Mutations in a minibinder against a DOG1 domain-containing protein

The starting design was a three-helix minibinder of 71 residues, modelled against a DOG1 domain-containing protein from Cyperoideae. Every structure and binding outcome described here came from computation rather than experiment.

Target sequence: MEAFFTEWVRQEESLVSSLLAAILSNDHAHQSRLVSLAVSHIESFYLHKSRLAEHDVVQAFYPRYLTPFERTFLWLGGFKPSLAFKFIPPEPAASSDTIMHLRRSILAEERDMSKQMATLQESLAARELLEAIRIFDHRRNGDNSMEWAATEVGDGLRELLASADRLRLCTLRGIMQALKPADAATFVANAMKFHLNIRRFGLQCNNRGD

Starting binder: SFKIAKKLFLVLKKLVKKSGTKESEKIYKETVKDIEENLRLSKKFGPDDDITAFDLWYLILEGVFEILRSQ

Computed backbone of the complex, before any changes:
């Protein structure tokens, strides 16, 4: 788990370095290849989260391999999709009708997913499922009944996590499609640098936070 | 919302009391410590309140499952 994320971050650092070099060289074909590789790299992380959610869905939403600082940025198991719009280079494309309409659409989807999460949370809290989890062990002394209850809640959470990651990818791809190759490469580099900075700061806080 | 997280926190407190083990008390203390750290970081570095409410809910739910698994 932690080993996967540590290596994934190292690969992300390498991608950022390559993207910056390609931007400086004006090699548009190379920029487009690196952007595609970066998307595949992000998809590999989402695949890892999906696998984690199969046996520990709560950890998929709130991972132990993240620092406490990194965890404060998590909306439904990752960055809010709309955060991506802050990484668009300051050019006419950033204020285009296409980008503006996409942003409004993504914000509406975010609100809808937040409502879906609240409904799921309320269903869990309002149902005696939690009560059954607390006291069922006196009767069965086995994990099968617990696993069943966790599976029903887990199915809802796993589906919502997958939907949130799909929205994150949809947002990234929608922005990239509205940008020229050099601007798309810059956008991706900015997003990855932000993530790396959050990771580095979070690690520094842990080393000093006592 | 924070109301939902507060309801789940009451569930956690009941579970710790019912369990009565040193292990459940350790899990409770760790959960509270993590909540306090999340609140401190969130106030200082400013994510949206809906993010903070979800984070607290996850932390508390993790504590609940850890206690149940330790039984």
């Amino acid at each position: 788990m932690e080993a996967f994320f540590t290596e994934w971050v190292r690969q992300e650092e390498s991608l950022v370095s390559s993207l910056l070099a390609a931007i400086l060289s004006n090699d548009h074909a190379h920029q487009s290849r690196l952007v595609s590789l970066a998307v595949s790299h992000i998809e590999s992380f989402y695949l890892h989260k999906s696998r984690l959610a199969e046996h520990d869905v709560v950890q998929a939403f709130y991972p132990r391999y993240l620092t406490p600082f990194e965890r404060t940025f998590l909306w439904l198991g990752g960055f809010k999709p709309s955060l991506a719009f802050k990484f668009i280079p300051p050019e006419p494309a950033a204020s285009s009708d296409t980008i503006m309409h996409l942003r409004r659409s993504i914000l509406a989807e975010e609100r809808d997913m937040s409502k879906q999460m609240a409904t799921l949370q309320e269903s869990l809290a309002a149902r005696e499922l939690l009560e059954a989890i607390r006291i069922f062990d006196h009767r069965r002394n086995g994990d099968n009944s617990m696993e069943w209850a966790a599976t029903e809640v887990g199915d809802g959470l796993r589906e919502l996590l997958a939907s949130a990651d799909r929205l994150r990818l949809c947002t990234l791809r929608g922005i990239m499609q509205a940008l020229k190759p050099a601007d798309a490469a810059t956008f991706v580099a900015n997003a990855m640098k932000f993530h790396l900075n959050i990771r580095r700061f979070g690690l520094q806080c842990n080393n000093r936070g006592d | 919302s924070f109301k939902i997280a507060k309801k789940l926190f009451l569930v956690l407190k009941k579970l710790v009391k019912k369990s009565g083990t040193k292990e459940s008390e350790k899990i409770y203390k760790e959960t509270v410590k993590d909540i306090e750290e999340n609140l401190r970081l969130s106030k200082k570095f400013g994510p949206d309140d809906d993010i903070t409410a979800f984070d607290l809910w996850y932390l508390i739910l993790e504590g609940v499952f850890e206690i149940l698994r330790s039984q």

Helix 3 supplied much of the interface. Its I51, F54, W57 and Y58 lay across a surface formed by target F61, Y62, W75, L76, M117, Q121 and L124, while its D50 and E62 made salt bridges to target K80 and R64, respectively. Helix 2 rested near target P68 and F69, and helix 1 near target Q121 and E122.

The first variant carried R69K, in helix 3. For binding to the target, this mutation was predicted to be neutral. Neither arginine nor lysine held a steady target contact, and although binder F65 gained a contact with target M146, the starting design remained the running best.

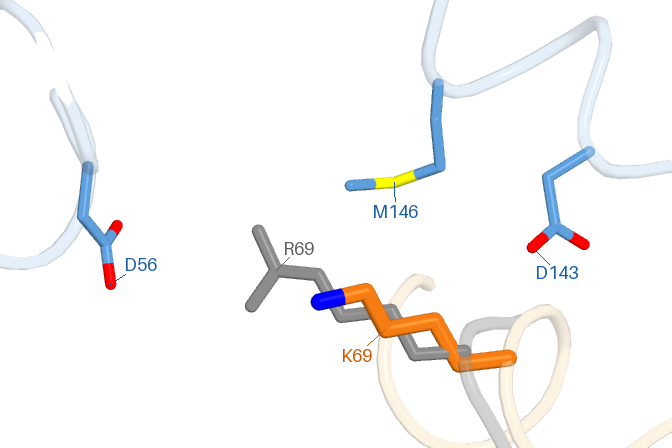
R69K, with the old side chain in gray, the new one in orange, and target D56, D143 and M146 in blue. Each close-up shows one of several predicted models, with close polar atoms joined by dashes; the text counts only contacts that most of the models share.

The D50E variant, also in helix 3, was predicted to leave the binder far better able to bind. Glutamate kept the aspartate's salt bridge to target K80 and added hydrogen bonds to target W75 and S114, while binder I51 picked up target F73. The extra methylene probably let the carboxylate reach partners too distant for aspartate. This variant became the running best.

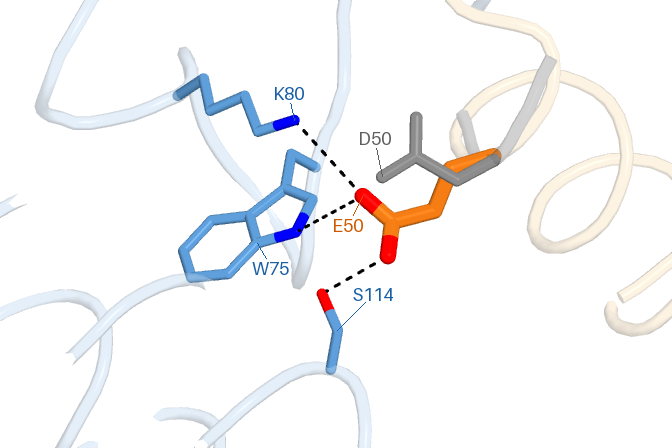
D50E with target W75, K80 and S114.

Under D55N, further along helix 3, the computed affinity moved upward. Both side chains lay against target Y62, but asparagine also hydrogen-bonded to the backbone of target R71 and L74. An amide can donate hydrogen bonds to backbone carbonyls where a carboxylate cannot, which may explain the gain. Binder F54 also reached target S114, while binder I51 lost target F73 and L74. The mutation was carried forward.

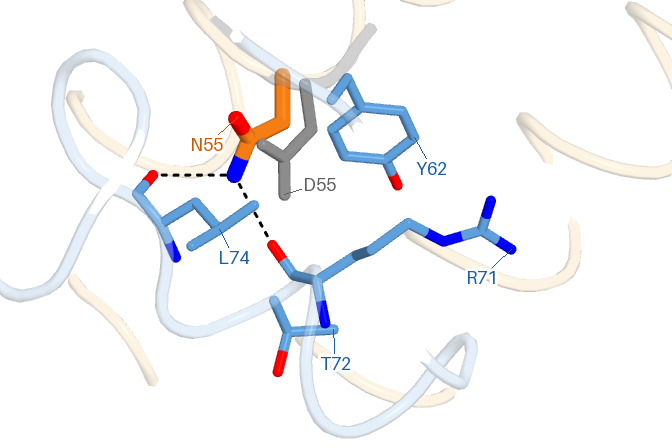
D55N with target Y62, R71, T72 and L74.

The next variant combined I4Y, in helix 1, with P47I, in the loop before helix 3. The pair was predicted to be strongly beneficial. In the running best, I4 had touched target Q121; tyrosine spanned target A118, Q121 and E122 and hydrogen-bonded to E122. Proline had only grazed target T72, whereas isoleucine settled against T72 and F73. Broader packing plausibly outweighed the loss of the salt bridges from binder D48 and E50 to target K80, though neither mutation could be credited alone. Both were kept.

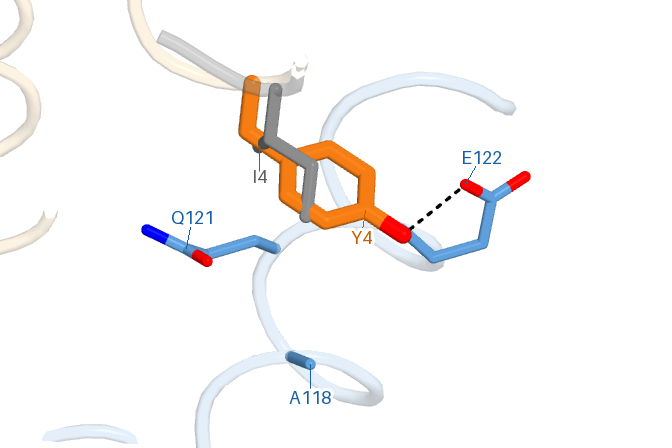
I4Y with target A118, Q121 and E122.

Together, L59I and E66K in helix 3 were expected to leave the binder about as able to bind as the running best. Isoleucine preserved the leucine's contact with target Y62, while lysine replaced a salt bridge to target R64 with a close approach of like charges. Binder E62 gained a hydrogen bond to target Q59, and binder F65 lost target M146. The contacts did not explain why the charge reversal was tolerated. Neither mutation was retained.

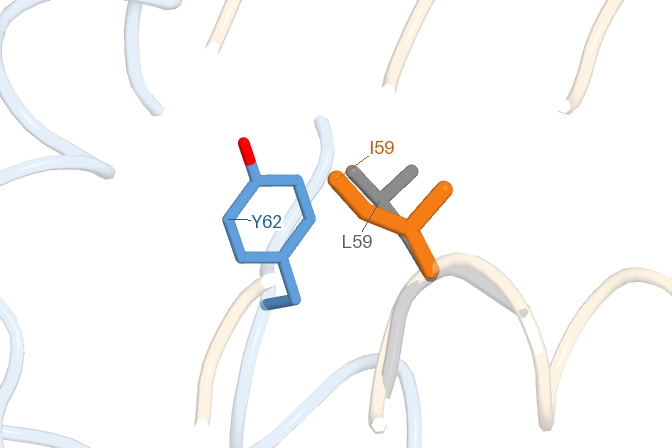
L59I with target Y62.

Under K18T in helix 1 and F54D in helix 3, the modelled affinity stayed about level. Lysine had touched target F136, paired with D137 and made a backbone hydrogen bond to R139; threonine merely brushed R139. Phenylalanine had nestled among target W75, L76, S114, M117 and Q121, where aspartate offered only a hydrogen bond to Q121. Binder F65 and E66 also lost target M146 and R64, respectively. Such losses would normally be costly, so the contacts left this outcome unexplained. The running best stood.

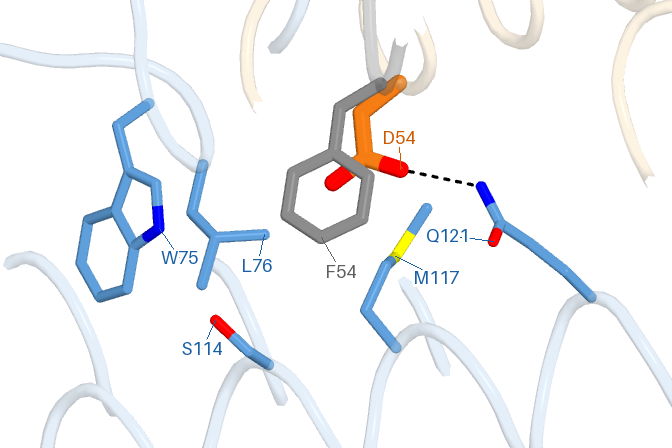
F54D with target W75, L76, S114, M117 and Q121.

Q71N, at the binder's C-terminus, was neutral for predicted binding. Glutamine had leaned on target F136, while the shorter asparagine only skimmed target R139. This terminal contact probably mattered little, and the mutation was set aside.

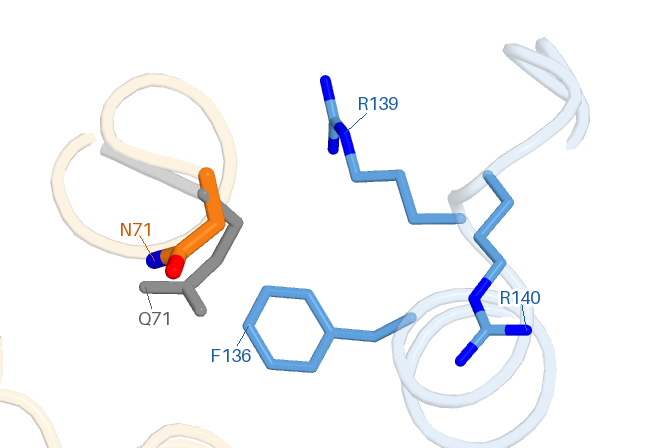
Q71N with target F136, R139 and R140.

The L59F variant, in helix 3, was predicted to leave the binder far less able to bind. Phenylalanine met target Y62 as leucine had, and binder E50 regained its salt bridge to target K80, so the contacts showed no clear cause. Since isoleucine had been tolerated here, the larger, rigid ring may have crowded the site. Leucine stayed.

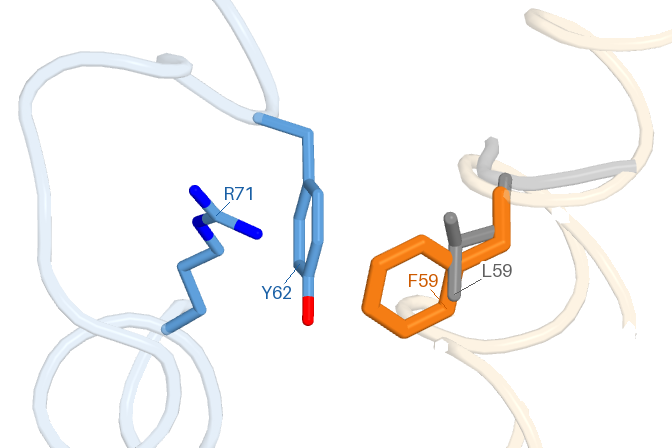
L59F with target Y62 and R71.

Under Y4N, in helix 1, the computed affinity hardly moved. Asparagine gave up target A118 and E122 but stayed against Q121 and hydrogen-bonded to it. Binder F54 lost target W75, and binder W57 lost target M117. The ring therefore seemed dispensable, hinting that P47I mattered in the earlier pair, although it was never tested alone. The running best kept Y4.

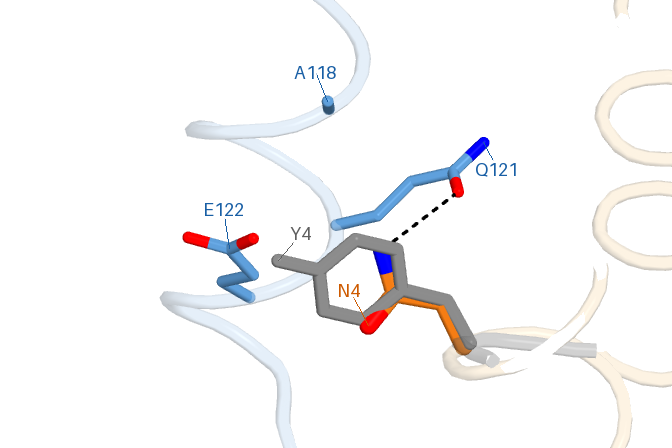
Y4N with target A118, Q121 and E122.

L68K, near the end of helix 3, was computed to be neutral for binding. Leucine had rested on target M146, whereas lysine found no lasting partner. That hydrophobic contact apparently contributed little, and the mutation was not kept.

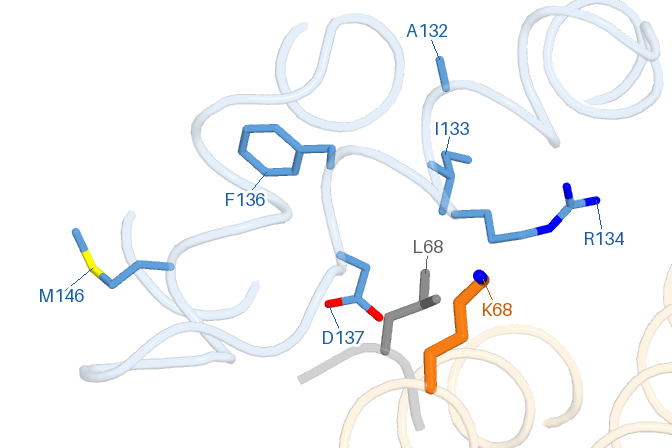
L68K with target A132, I133, R134, F136, D137 and M146.

The E37L variant, in helix 2, was expected to bind about as well as the running best. Glutamate and leucine both lay against target P68, suggesting that either side chain's carbon atoms could serve and that the charge was unimportant. E37 remained.

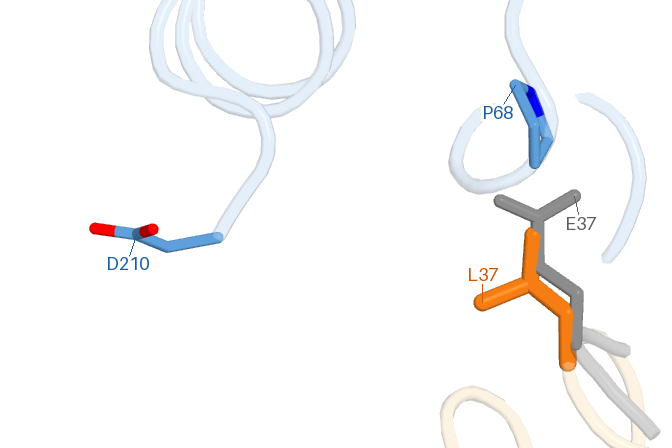
E37L with target P68 and D210.

Under S19I, in helix 1, the predicted affinity held steady. Serine had sat against target F136, while isoleucine made only glancing contact with target R139. The added hydrophobic bulk seemed to find no useful surface and was not carried forward.

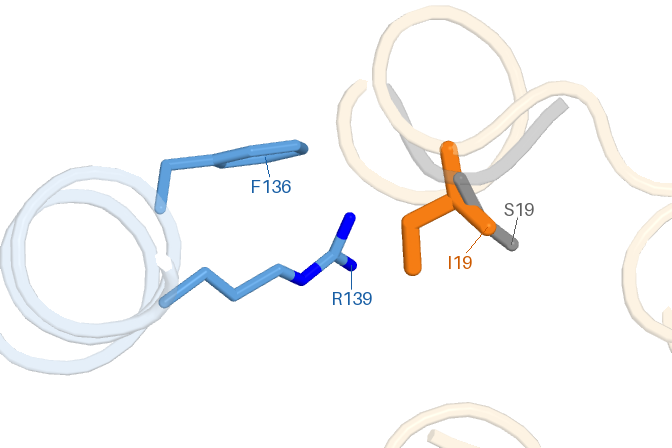
S19I with target F136 and R139.

Pairing Y4F in helix 1 with L59I in helix 3 was neutral for modelled binding. Phenylalanine still covered target A118, Q121 and E122 but lacked the tyrosine's hydrogen bond to E122, which suggested that the hydroxyl was optional. Isoleucine again stood in for leucine against target Y62. The running best was unchanged.

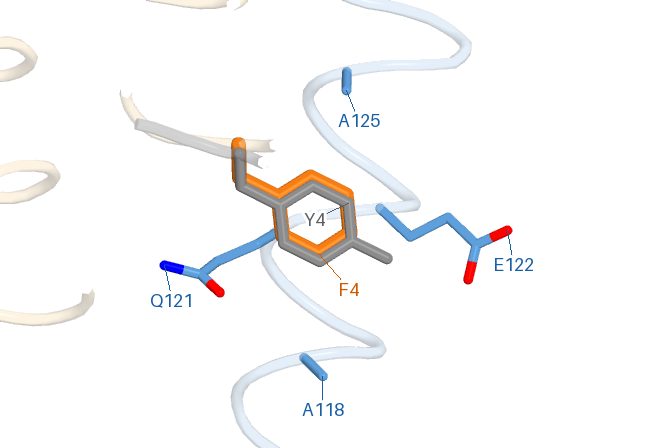
Y4F with target A118, Q121, E122 and A125.

The L8V variant, in helix 1, was predicted to leave the binder about equally able to bind. Neither residue engaged the target consistently, so the shorter side chain probably had little to lose at the interface. L8 was retained.

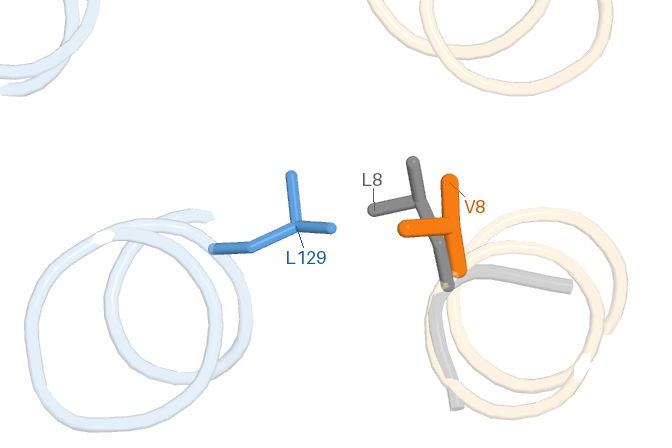
L8V with target L129.

Under Y4N in helix 1 combined with Y58R in helix 3, the computed affinity moved sharply downward. Asparagine again kept only target Q121 from the tyrosine's partners, and because Y4N alone had been neutral, the drop pointed to Y58R. Binder Y58 had fitted against target F61, Y62 and M117. Arginine lost M117, touched target V58, F61 and Y62, and hydrogen-bonded to the backbone of V58 and Y62. Placing a charge in this largely nonpolar site likely cost more than was repaid by those bonds and a restored salt bridge from binder E50 to target K80. The variant was dropped.

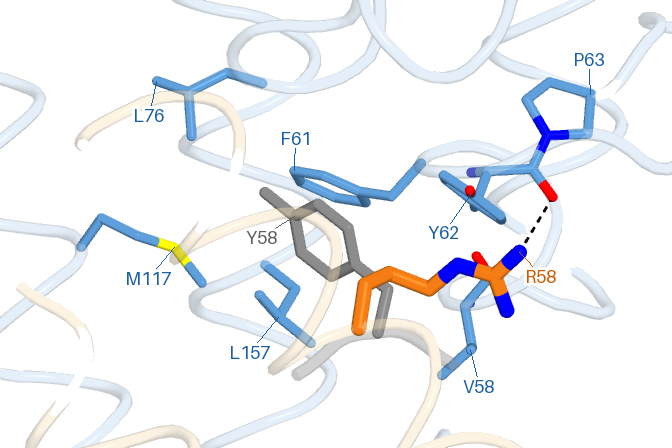
Y58R with target V58, F61, Y62, P63, L76, M117 and L157.

The best design overall carried I4Y, P47I, D50E and D55N. It ranked far above the start in predicted binding, and its interface was modelled with confidence.

Final binder: SFKYAKKLFLVLKKLVKKSGTKESEKIYKETVKDIEENLRLSKKFGIDDEITAFNLWYLILEGVFEILRSQ

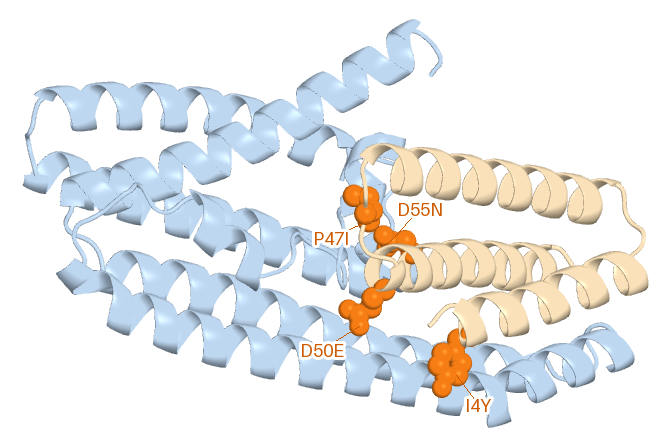
The final complex, with the target in pale blue, the binder in pale orange, and side chains that differ from the start as orange spheres.

Against this target, the predictions favored well-placed polar groups on binder helix 3: glutamate at position 50 to reach target W75 and S114, and asparagine at 55 to bond with the backbone of target R71 and L74. They also favored isoleucine at 47, against target T72 and F73, introduced together with tyrosine at 4, where asparagine or phenylalanine served about as well. Binder positions 8, 19, 37, 68, 69 and 71 tolerated the mutations tried, as did 18, 54 and 66 within paired variants. Beside target Y62, the predictions favored keeping the aromatic tyrosine at 58 and an aliphatic leucine or isoleucine at 59, and avoiding a charged arginine at 58 or a bulky phenylalanine at 59.